# Tuning an antibody against a DUF2934 protein

The starting design is an antibody Fv whose loops sit against a mostly helical patch of a DUF2934 domain-containing protein from Alphaproteobacteria. All structures and binding outcomes here come from computation, and none has been measured.

Target: MSKVIEDAKQALAHLKAGGYSLGAEWEHAHALCQDHEGEQIHDRIHALCHRIEGDIGNAAYWDRRGNQRSPEIPFEEEAALLEAQL

Starting design: VH: EVKLEESGAELVRPGASVTLSCAASGYTFTDATIHWVKQPPVGGLEWIGTLYPDIDYTAYNQNFKGRATLTADKSSSTAYMELRSLTSEDSAVYYCTRHNPRHRSRGSVNGLDYWGQGTSVTVSS VL: DIQMTQSPSSLSASLGGKVTITCQSSQDVGRLLGWYQHKPGKGPRLLIHYISTLAPDIPSRFSGSGSGRDYSFSISNLEPEDTATYYCLQKTLFPLTFGAGTKLELK

Co-folded model of the target and the binder:
């Protein structure tokens, strides 16, 4: 499994473990996405991190970089769709 | 060092248009977003809009929608703001400023971390 | 739009003293609140982001706090260079909105 894919799975796992809220798990997920900026799946997870934070400007930036429209669904559902792409 | 160098002062007539420039250096231009902020002679700071140079995305304050246009030239690392249909209410200092969503190093700021020196626009009849 | 109500609009203080400036937002802005210093002839300067985190190279005599809708900013050990206008800014929603500003003058 590539490091890109492994780290994306870990980032999503961290978000789930943190209950899709700010905290230590969120910080770990966010840091993993920062290590892989430009990889589409990480940019999409990065956008989810900022939606959880409520930072609409940054979320929109990473949605555009990740070649997606801003999802308007629950965070857990968004995370599941992203995991299915791995 | 990050620098945002704005164009020089403008004296214009009502009804005209003006284009202000913001030349960026010291970072990769497409890594960050550019925001424009108005400071009228009386009152505080008002956000005009933002441009994401890497994807040509813009968002505007409703107060300026239809009169302001934000663009960028990636080859010269320069952002532009055009203001049209100027009135005396547009007389102000206009700042460009950046936000870096990429956070290339851990612990980077989540704010408008570098600002230009401002461009004074005077609209007089 | 999120309104930021900043007070006071102006204040005077003595060198070596302490001042506190407040902002109240019309809705919860989470941690997406910052404080900026603005001096004539210059662009604003980021002092604090994430409510209480100092920007790089900002001295610790600047501080911020708050939660919910109520935020505070303080400067201790006031120096002549602190004469400026100070603004809060929320960046949770577009349009980004500033407080009206607080003009600080040193006696």
């Amino acid at each position: 499994m590539s490091k890109v894919i492994e780290d994306a799975k870990q980032a999503l796992a961290h978000l789930k473990a943190g209950g899709y809220s700010l905290g230590a798990e969120w910080e770990h997920a966010h840091a993993l996405c920062q290590d892989h900026e430009g990889e589409q799946i990480h940019d999409r997870i990065h956008a989810l991190c900022h939606r959880i934070e409520g930072d609409i400007g940054n979320a929109a930036y990473w949605d555009r970089r990740g070649n997606q429209r801003s999802p308007e669904i629950p965070f857990e559902e968004e995370a599941a769709l992203l995991e299915a792409q791995l | 060092e990050v620098k945002l160098e704005e164009s020089g002062a403008e004296l214009v007539r009502p009804g005209a248009s003006v284009t202000l420039s913001c030349a960026a250096s010291g970072y990769t231009f497409t890594d960050a977003t550019i925001h424009w902020v108005k400071q009228p002679p009386v009152g505080g700071l008002e956000w005009i809009g933002t441009l994401y140079p890497d994807i040509d995305y813009t968002a505007y304050n409703q107060n300026f929608k239809g009169r302001a246009t934000l663009t960028a030239d990636k080859s010269s690392s320069t952002a532009y703001m055009e203001l049209r249909s100027l009135t005396s209410e547009d007389s102000a200092v206009y700042y460009c400023t950046r936000h870096n969503p990429r956070h290339r190093s851990r612990g980077s700021v989540n704010g408008l971390d570098y600002w230009g020196q401002g461009t004074s626009v005077t609209v007089s009849s | 739009d999120i309104q930021m109500t900043q007070s006071p609009s102006s204040l005077s203080a003595s060198l070596g003293g302490k001042v506190t400036i407040t902002c109240q937002s019309s809705q919860d802005v989470g941690r997406l609140l910052g404080w900026y210093q603005h001096k004539p002839g210059k662009g604003p300067r980021l002092l604090i982001h994430y409510i209480s985190t100092l920007a790089p190279d900002i001295p610790s005599r600047f501080s911020g706090s708050g939660s919910g809708r109520d935020y505070s900013f303080s400067i201790s050990n006031l120096e002549p260079e602190d004469t400026a206008t100070y603004y809060c800014l929320q960046k949770t929603l577009f349009p980004l909105t500033f407080g009206a500003g607080t003009k600080l003058e040193l006696k």

Numbering is sequential along each chain. Antibody residues are marked VH or VL, and unmarked residues are the target's. VH covers Tyr61, Trp62 and the basic Arg64 and Arg65, while VL meets the acidic Glu53 and Asp55. This Fv is the first working design, the baseline for each round until something improves on it.

## Round 1: VH arginine 104 to glutamine, arginine 106 to tryptophan; VL tyrosine 50 to valine, lysine 91 to arginine

VH Arg104 and VL Lys91 form salt bridges with Glu37 and Asp55 respectively, VL Tyr50 hydrogen-bonds to Glu53, and VH Arg106 has no stable partner. What does replacing them do?

Prediction: Strongly deleterious, with no reliable pose. Lost bonds to the acidic residues may contribute, but no substitution can be singled out.

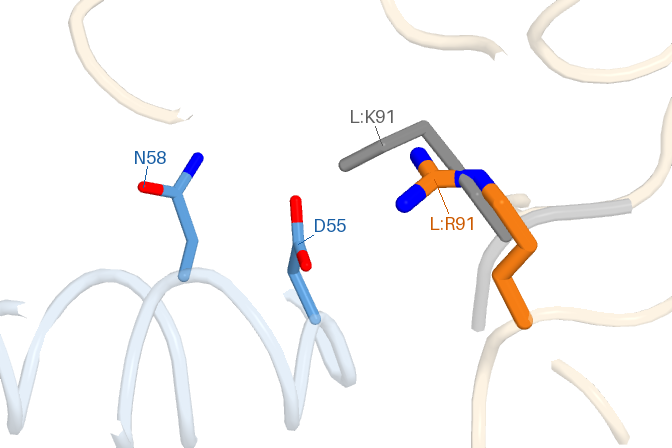
VL lysine 91 to arginine, old side chain gray and new orange, with target Asp55 and Asn58 in blue. In every panel, a dashed line is a polar contact in that particular model; the text counts only contacts that most of the models share.

## Round 2: VH histidine 103 to proline, arginine 106 to serine, asparagine 110 to threonine; VL threonine 92 to tyrosine

Hydrogen bonds link VH His103 to Gln34, VH Asn110 to Asp55, and VL Thr92 to Gly54 and Ile56. How does the combination fare?

Prediction: Binding is expected to diminish sharply. No clear pose emerges, perhaps because this polar network is disturbed.

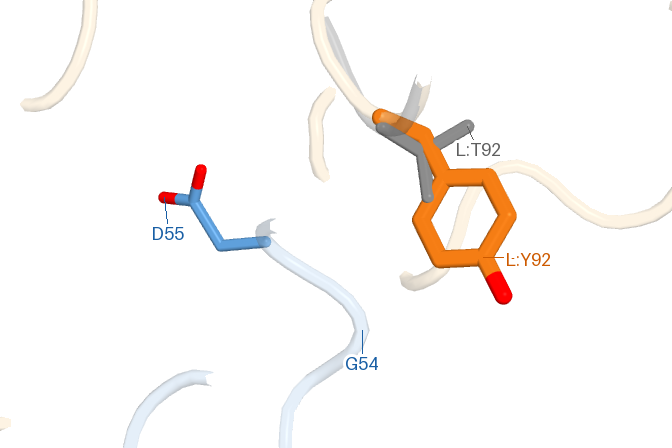
VL threonine 92 to tyrosine, overlaid on the earlier pose near Gly54 and Asp55.

## Round 3: VH tyrosine 52 to arginine, proline 101 to arginine

Both original rings rest against Tyr61. Do long, charged side chains suit this spot?

Prediction: The pair is highly deleterious, leaving the placement uncertain. Extra positive charge may be unwelcome near Arg64 and Arg65.

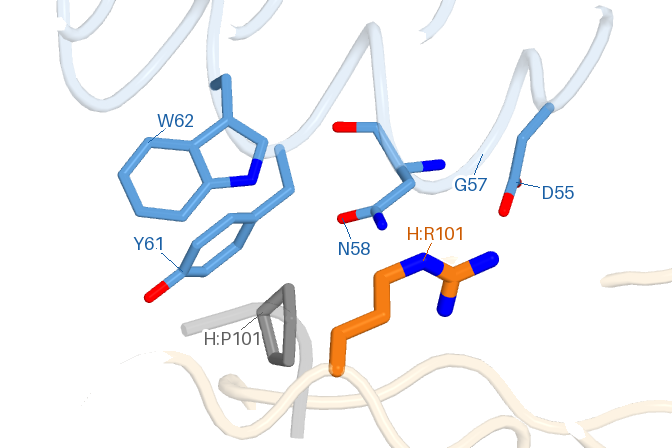
VH proline 101 to arginine, near Asn58, Tyr61 and Trp62.

## Round 4: VL phenylalanine 94 to isoleucine

VL Phe94 lies against Gly57. What happens with a branched hydrophobic residue?

Prediction: Modelled binding falls steeply, without a dependable pose. Glycine leaves its backbone exposed, which a flat ring probably covers better.

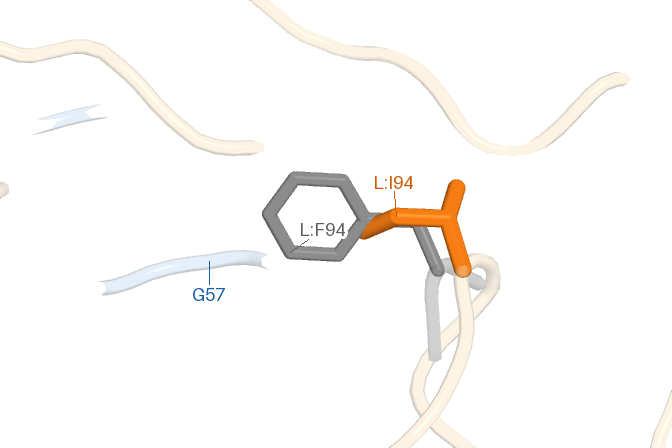
VL phenylalanine 94 to isoleucine, overlaid on the earlier pose beside Gly57.

## Round 5: VH tyrosine 52 to asparagine, aspartate 54 to glycine, proline 101 to tyrosine, histidine 103 to threonine

The first three touch Tyr61, and the VH His103 backbone bonds to Gln34. Does reshaping this surface help?

Prediction: It is strongly deleterious, and the complex is unresolved. Disrupted packing around Tyr61 is a plausible cause.

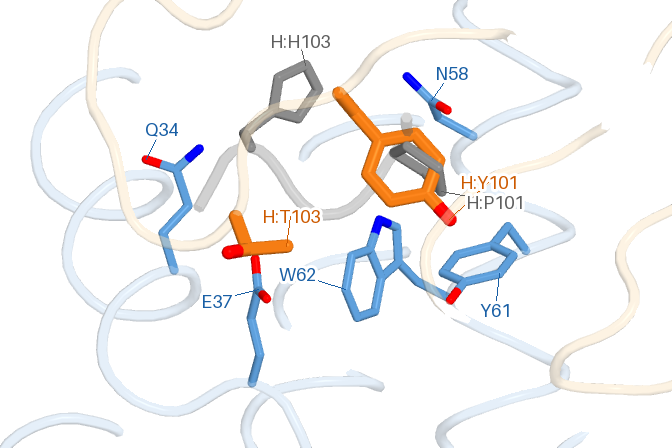
VH proline 101 to tyrosine and histidine 103 to threonine, overlaid on the earlier pose near Gln34 and Tyr61.

## Round 6: VH aspartate 31 to arginine; VL leucine 32 to tyrosine

VH Asp31 grazes Tyr61, while VL Leu32 leans on Glu53 and Asp55. What do larger residues bring?

Prediction: A large loss of predicted binding, with no trustworthy pose. Either charge reversal or crowding could be responsible.

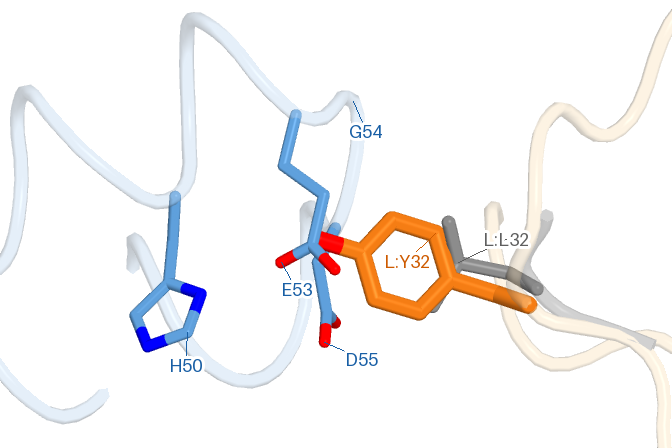
VL leucine 32 to tyrosine, overlaid on the earlier pose near Glu53 and Asp55.

## Round 7: VH tyrosine 52 to valine

VH Tyr52 covers Ala60 and Tyr61 and hydrogen-bonds to the Gly57 backbone. How does valine compare?

Prediction: Severely deleterious. The pose is uncertain, but valine is probably too short to replace the ring's packing.

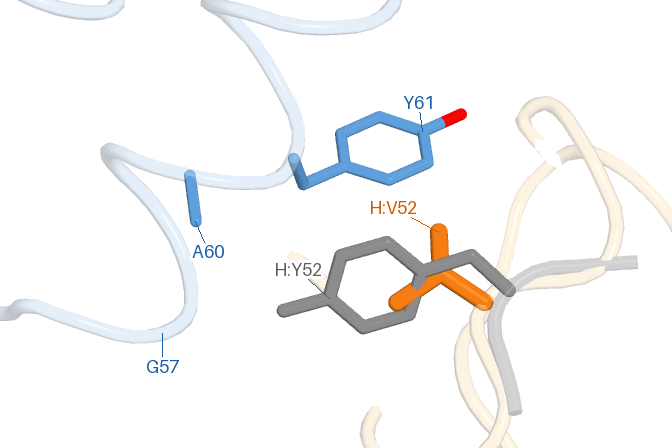
VH tyrosine 52 to valine, overlaid on the earlier pose near Gly57, Ala60 and Tyr61.

## Round 8: VL arginine 31 to tyrosine

VL Arg31 touches Leu22 and forms a salt bridge with Glu53. Is charge worth trading for a ring?

Prediction: The trade is expected to diminish binding greatly and yields no settled pose. Neutral tyrosine cannot keep the salt bridge, which likely matters.

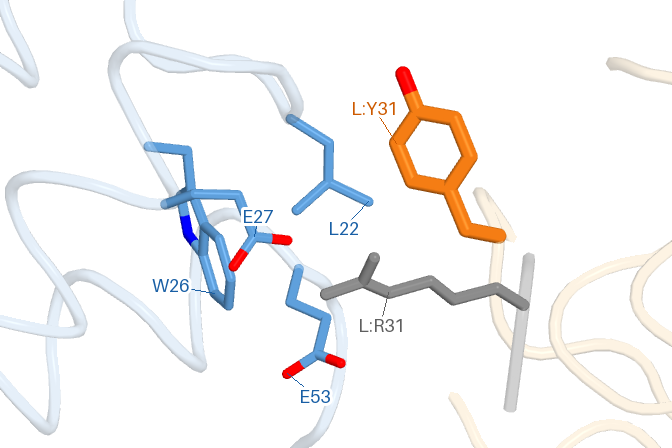
VL arginine 31 to tyrosine, near Leu22, Trp26, Glu27 and Glu53.

## Round 9: VL phenylalanine 94 to tryptophan

In the still unchanged working design, VL Phe94 covers Gly57. What does a bigger ring do?

Prediction: Beneficial, and this becomes the working design. VL Trp94 spans Ile56 and Gly57, while VL Leu93 loses its Ile56 contact. Together with round 4, this suggests that a broad, flat face suits the site.

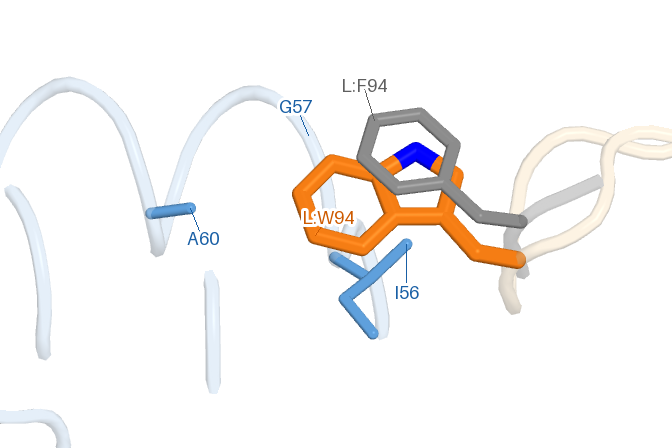
VL phenylalanine 94 to tryptophan, near Ile56, Gly57 and Ala60.

## Round 10: VH histidine 103 to phenylalanine; VL lysine 91 to tyrosine

VH His103 now only brushes Gln34 and Glu37, and VL Lys91 pairs with Asp55. How do the replacements fare?

Prediction: They are strongly deleterious. VH Phe103 makes a backbone hydrogen bond to Gln34, but VL Tyr91 scarcely reaches Asp55, and VH His99 loses its bond to Asn58. The missing salt bridge is a likely contributor.

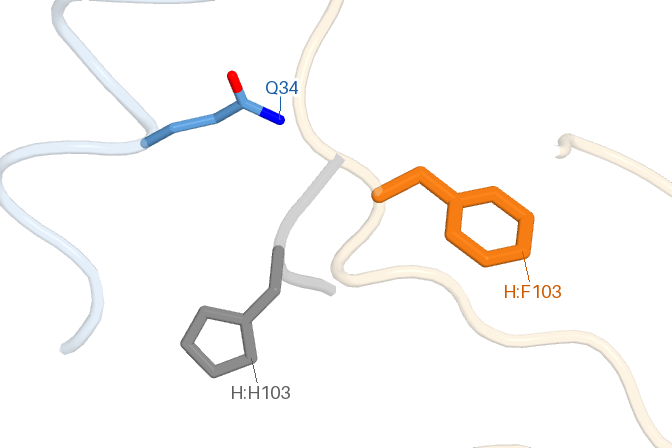
VH histidine 103 to phenylalanine beside Gln34, with the old binder overlaid on the new pose.

## Round 11: VH aspartate 54 to tyrosine

VH Asp54 hydrogen-bonds to Tyr61. Would another tyrosine make a better partner?

Prediction: Computed binding drops heavily, and no convincing pose remains. A small acid may fit better beside Tyr61 and Arg65.

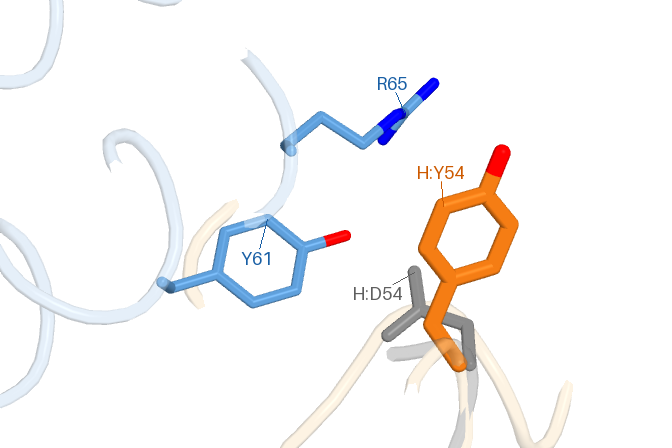
VH aspartate 54 to tyrosine, overlaid on the earlier pose near Tyr61 and Arg65.

## Round 12: VH tyrosine 52 to phenylalanine; VL leucine 32 to isoleucine, lysine 91 to arginine, leucine 96 to phenylalanine

VH Tyr52 contacts Gly57, Ala60 and Tyr61. VL Leu32 lies along Glu53 to Asp55, VL Lys91 pairs with Asp55, and VL Leu96 has no lasting contact. What is the net effect?

Prediction: The set is expected to boost binding and is carried forward. VH Phe52 keeps the ring packing without the Gly57 bond, VL Ile32 touches Glu53 and Asp55, VL Arg91 retains the salt bridge, and VL Phe96 skims Ile56 and Gly57. Contacts elsewhere both form and break, leaving the gain without a clear explanation.

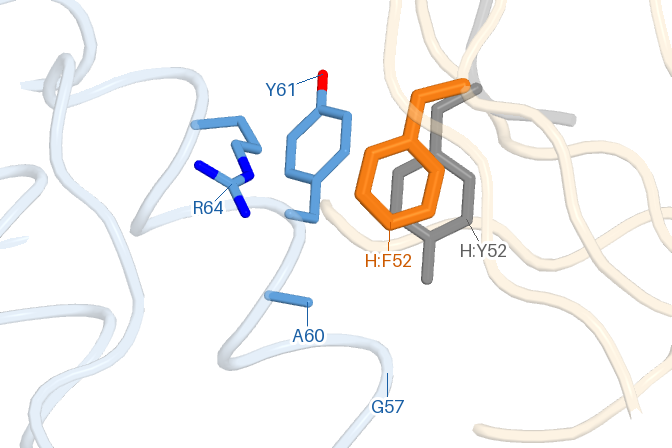
VH tyrosine 52 to phenylalanine, near Gly57, Ala60, Tyr61 and Arg64.

## Round 13: VH tyrosine 57 to aspartate, arginine 102 to aspartate

VH Tyr57 rests on Ala60 and Arg64. VH Arg102 pairs with Glu37, contacts Tyr61 and Trp62, and sits near Arg65. What do two acids do here?

Prediction: They are beneficial and join the working design. VH Asp57 forms salt bridges with Arg64 and Arg69, and VH Asp102 hydrogen-bonds to His30, His46, His50 and Trp62. VH His103 gains bonds to Glu37 and Tyr61, though VH Asp54 releases Tyr61 and Arg65. The acids probably complement the arginine patch and histidine cluster, but their separate contributions are unknown.

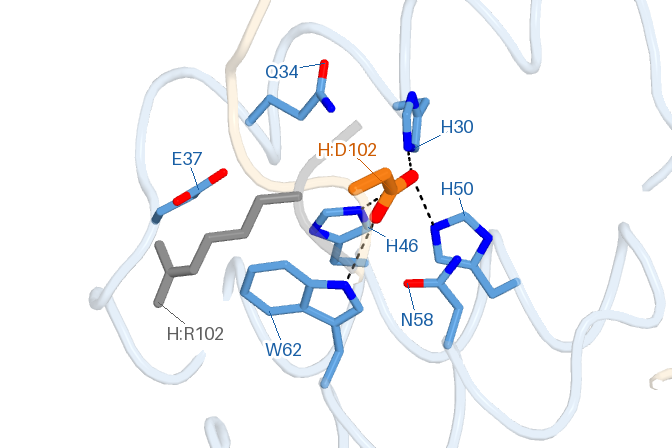
VH arginine 102 to aspartate, near His30, His46, His50 and Trp62.

## Round 14: VH threonine 33 to aspartate, aspartate 57 to tyrosine, aspartate 102 to arginine; VL threonine 92 to serine

VH Thr33 grazes Tyr61, and VL Thr92 bonds to the Gly54 backbone. What if they change while both new acids revert?

Prediction: Modelled binding diminishes greatly. VH Tyr57 and VH Arg102 offer only packing, VH Asp33 finds no stable partner, and VL Ser92 makes only glancing contact. Losing the acids' networks probably contributes.

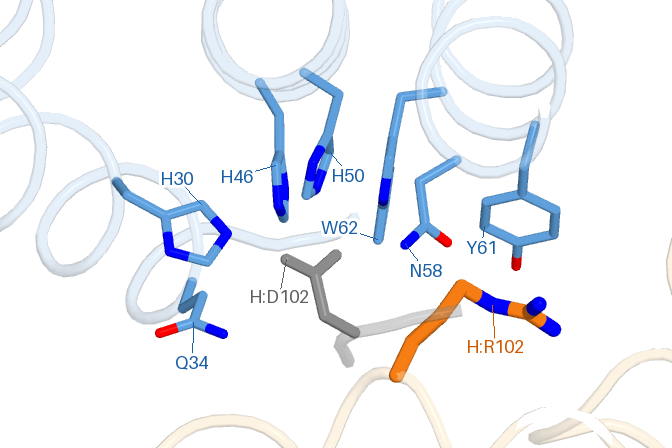
VH aspartate 102 to arginine, near His30, His46, His50 and Tyr61.

## Round 15: VL tyrosine 50 to proline

VL Tyr50 now touches Glu53 only lightly. Does proline make a difference?

Prediction: It is strongly deleterious. VL Pro50 has no persistent target contact, while VH His99 gains packing against Asn58. These changes hardly explain so large a loss; proline may distort the loop.

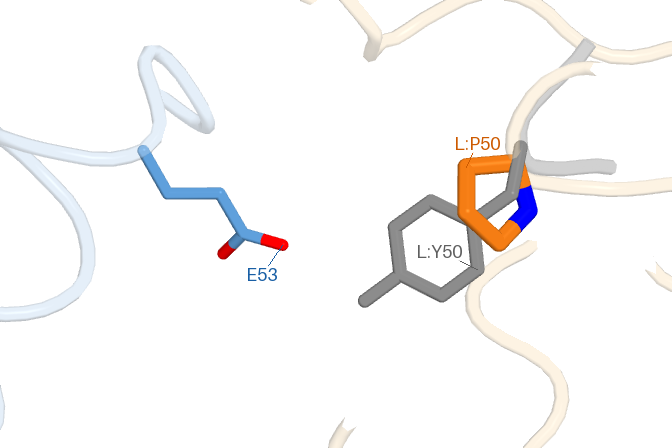
VL tyrosine 50 to proline, near Glu53.

## The resulting design

The best design combines the substitutions of rounds 9, 12 and 13. It is predicted to bind far better than the start, with a confidently modelled interface.

Final design: VH: EVKLEESGAELVRPGASVTLSCAASGYTFTDATIHWVKQPPVGGLEWIGTLFPDIDDTAYNQNFKGRATLTADKSSSTAYMELRSLTSEDSAVYYCTRHNPDHRSRGSVNGLDYWGQGTSVTVSS VL: DIQMTQSPSSLSASLGGKVTITCQSSQDVGRILGWYQHKPGKGPRLLIHYISTLAPDIPSRFSGSGSGRDYSFSISNLEPEDTATYYCLQRTLWPFTFGAGTKLELK

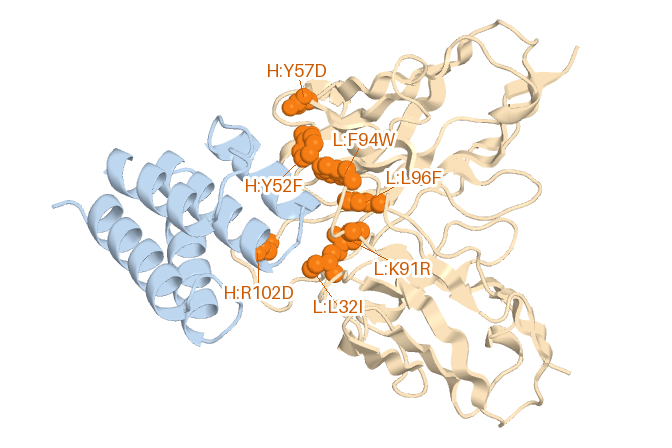
The final complex, target pale blue and binder pale orange, with side chains changed from the start as orange spheres.

## What this target wants

The predictions favor matching charge patch by patch. VH Asp57 faces Arg64 and Arg69, and VH Asp102 engages the histidine cluster. VL Arg31, VL Arg91 and VH Arg104 pair with Glu53, Asp55 and Asp35 respectively.

They also favor aromatic faces over small target residues: VH Phe52 on Ala60 and neighbouring Tyr61, and VL Trp94 on Gly57 and neighbouring Ile56. VH Pro101 and VL Ile32 add compact packing, while VH His103, VH Asn110 and VL Thr92 supply hydrogen bonds.

Single substitutions argue against branched aliphatic residues at VH 52 or VL 94, tyrosine at VH 54 or VL 31, and proline at VL 50. Removing the positive charge at VL 91 or the acids at VH 57 and VH 102 also looks unfavorable, although that evidence comes only from combined substitutions.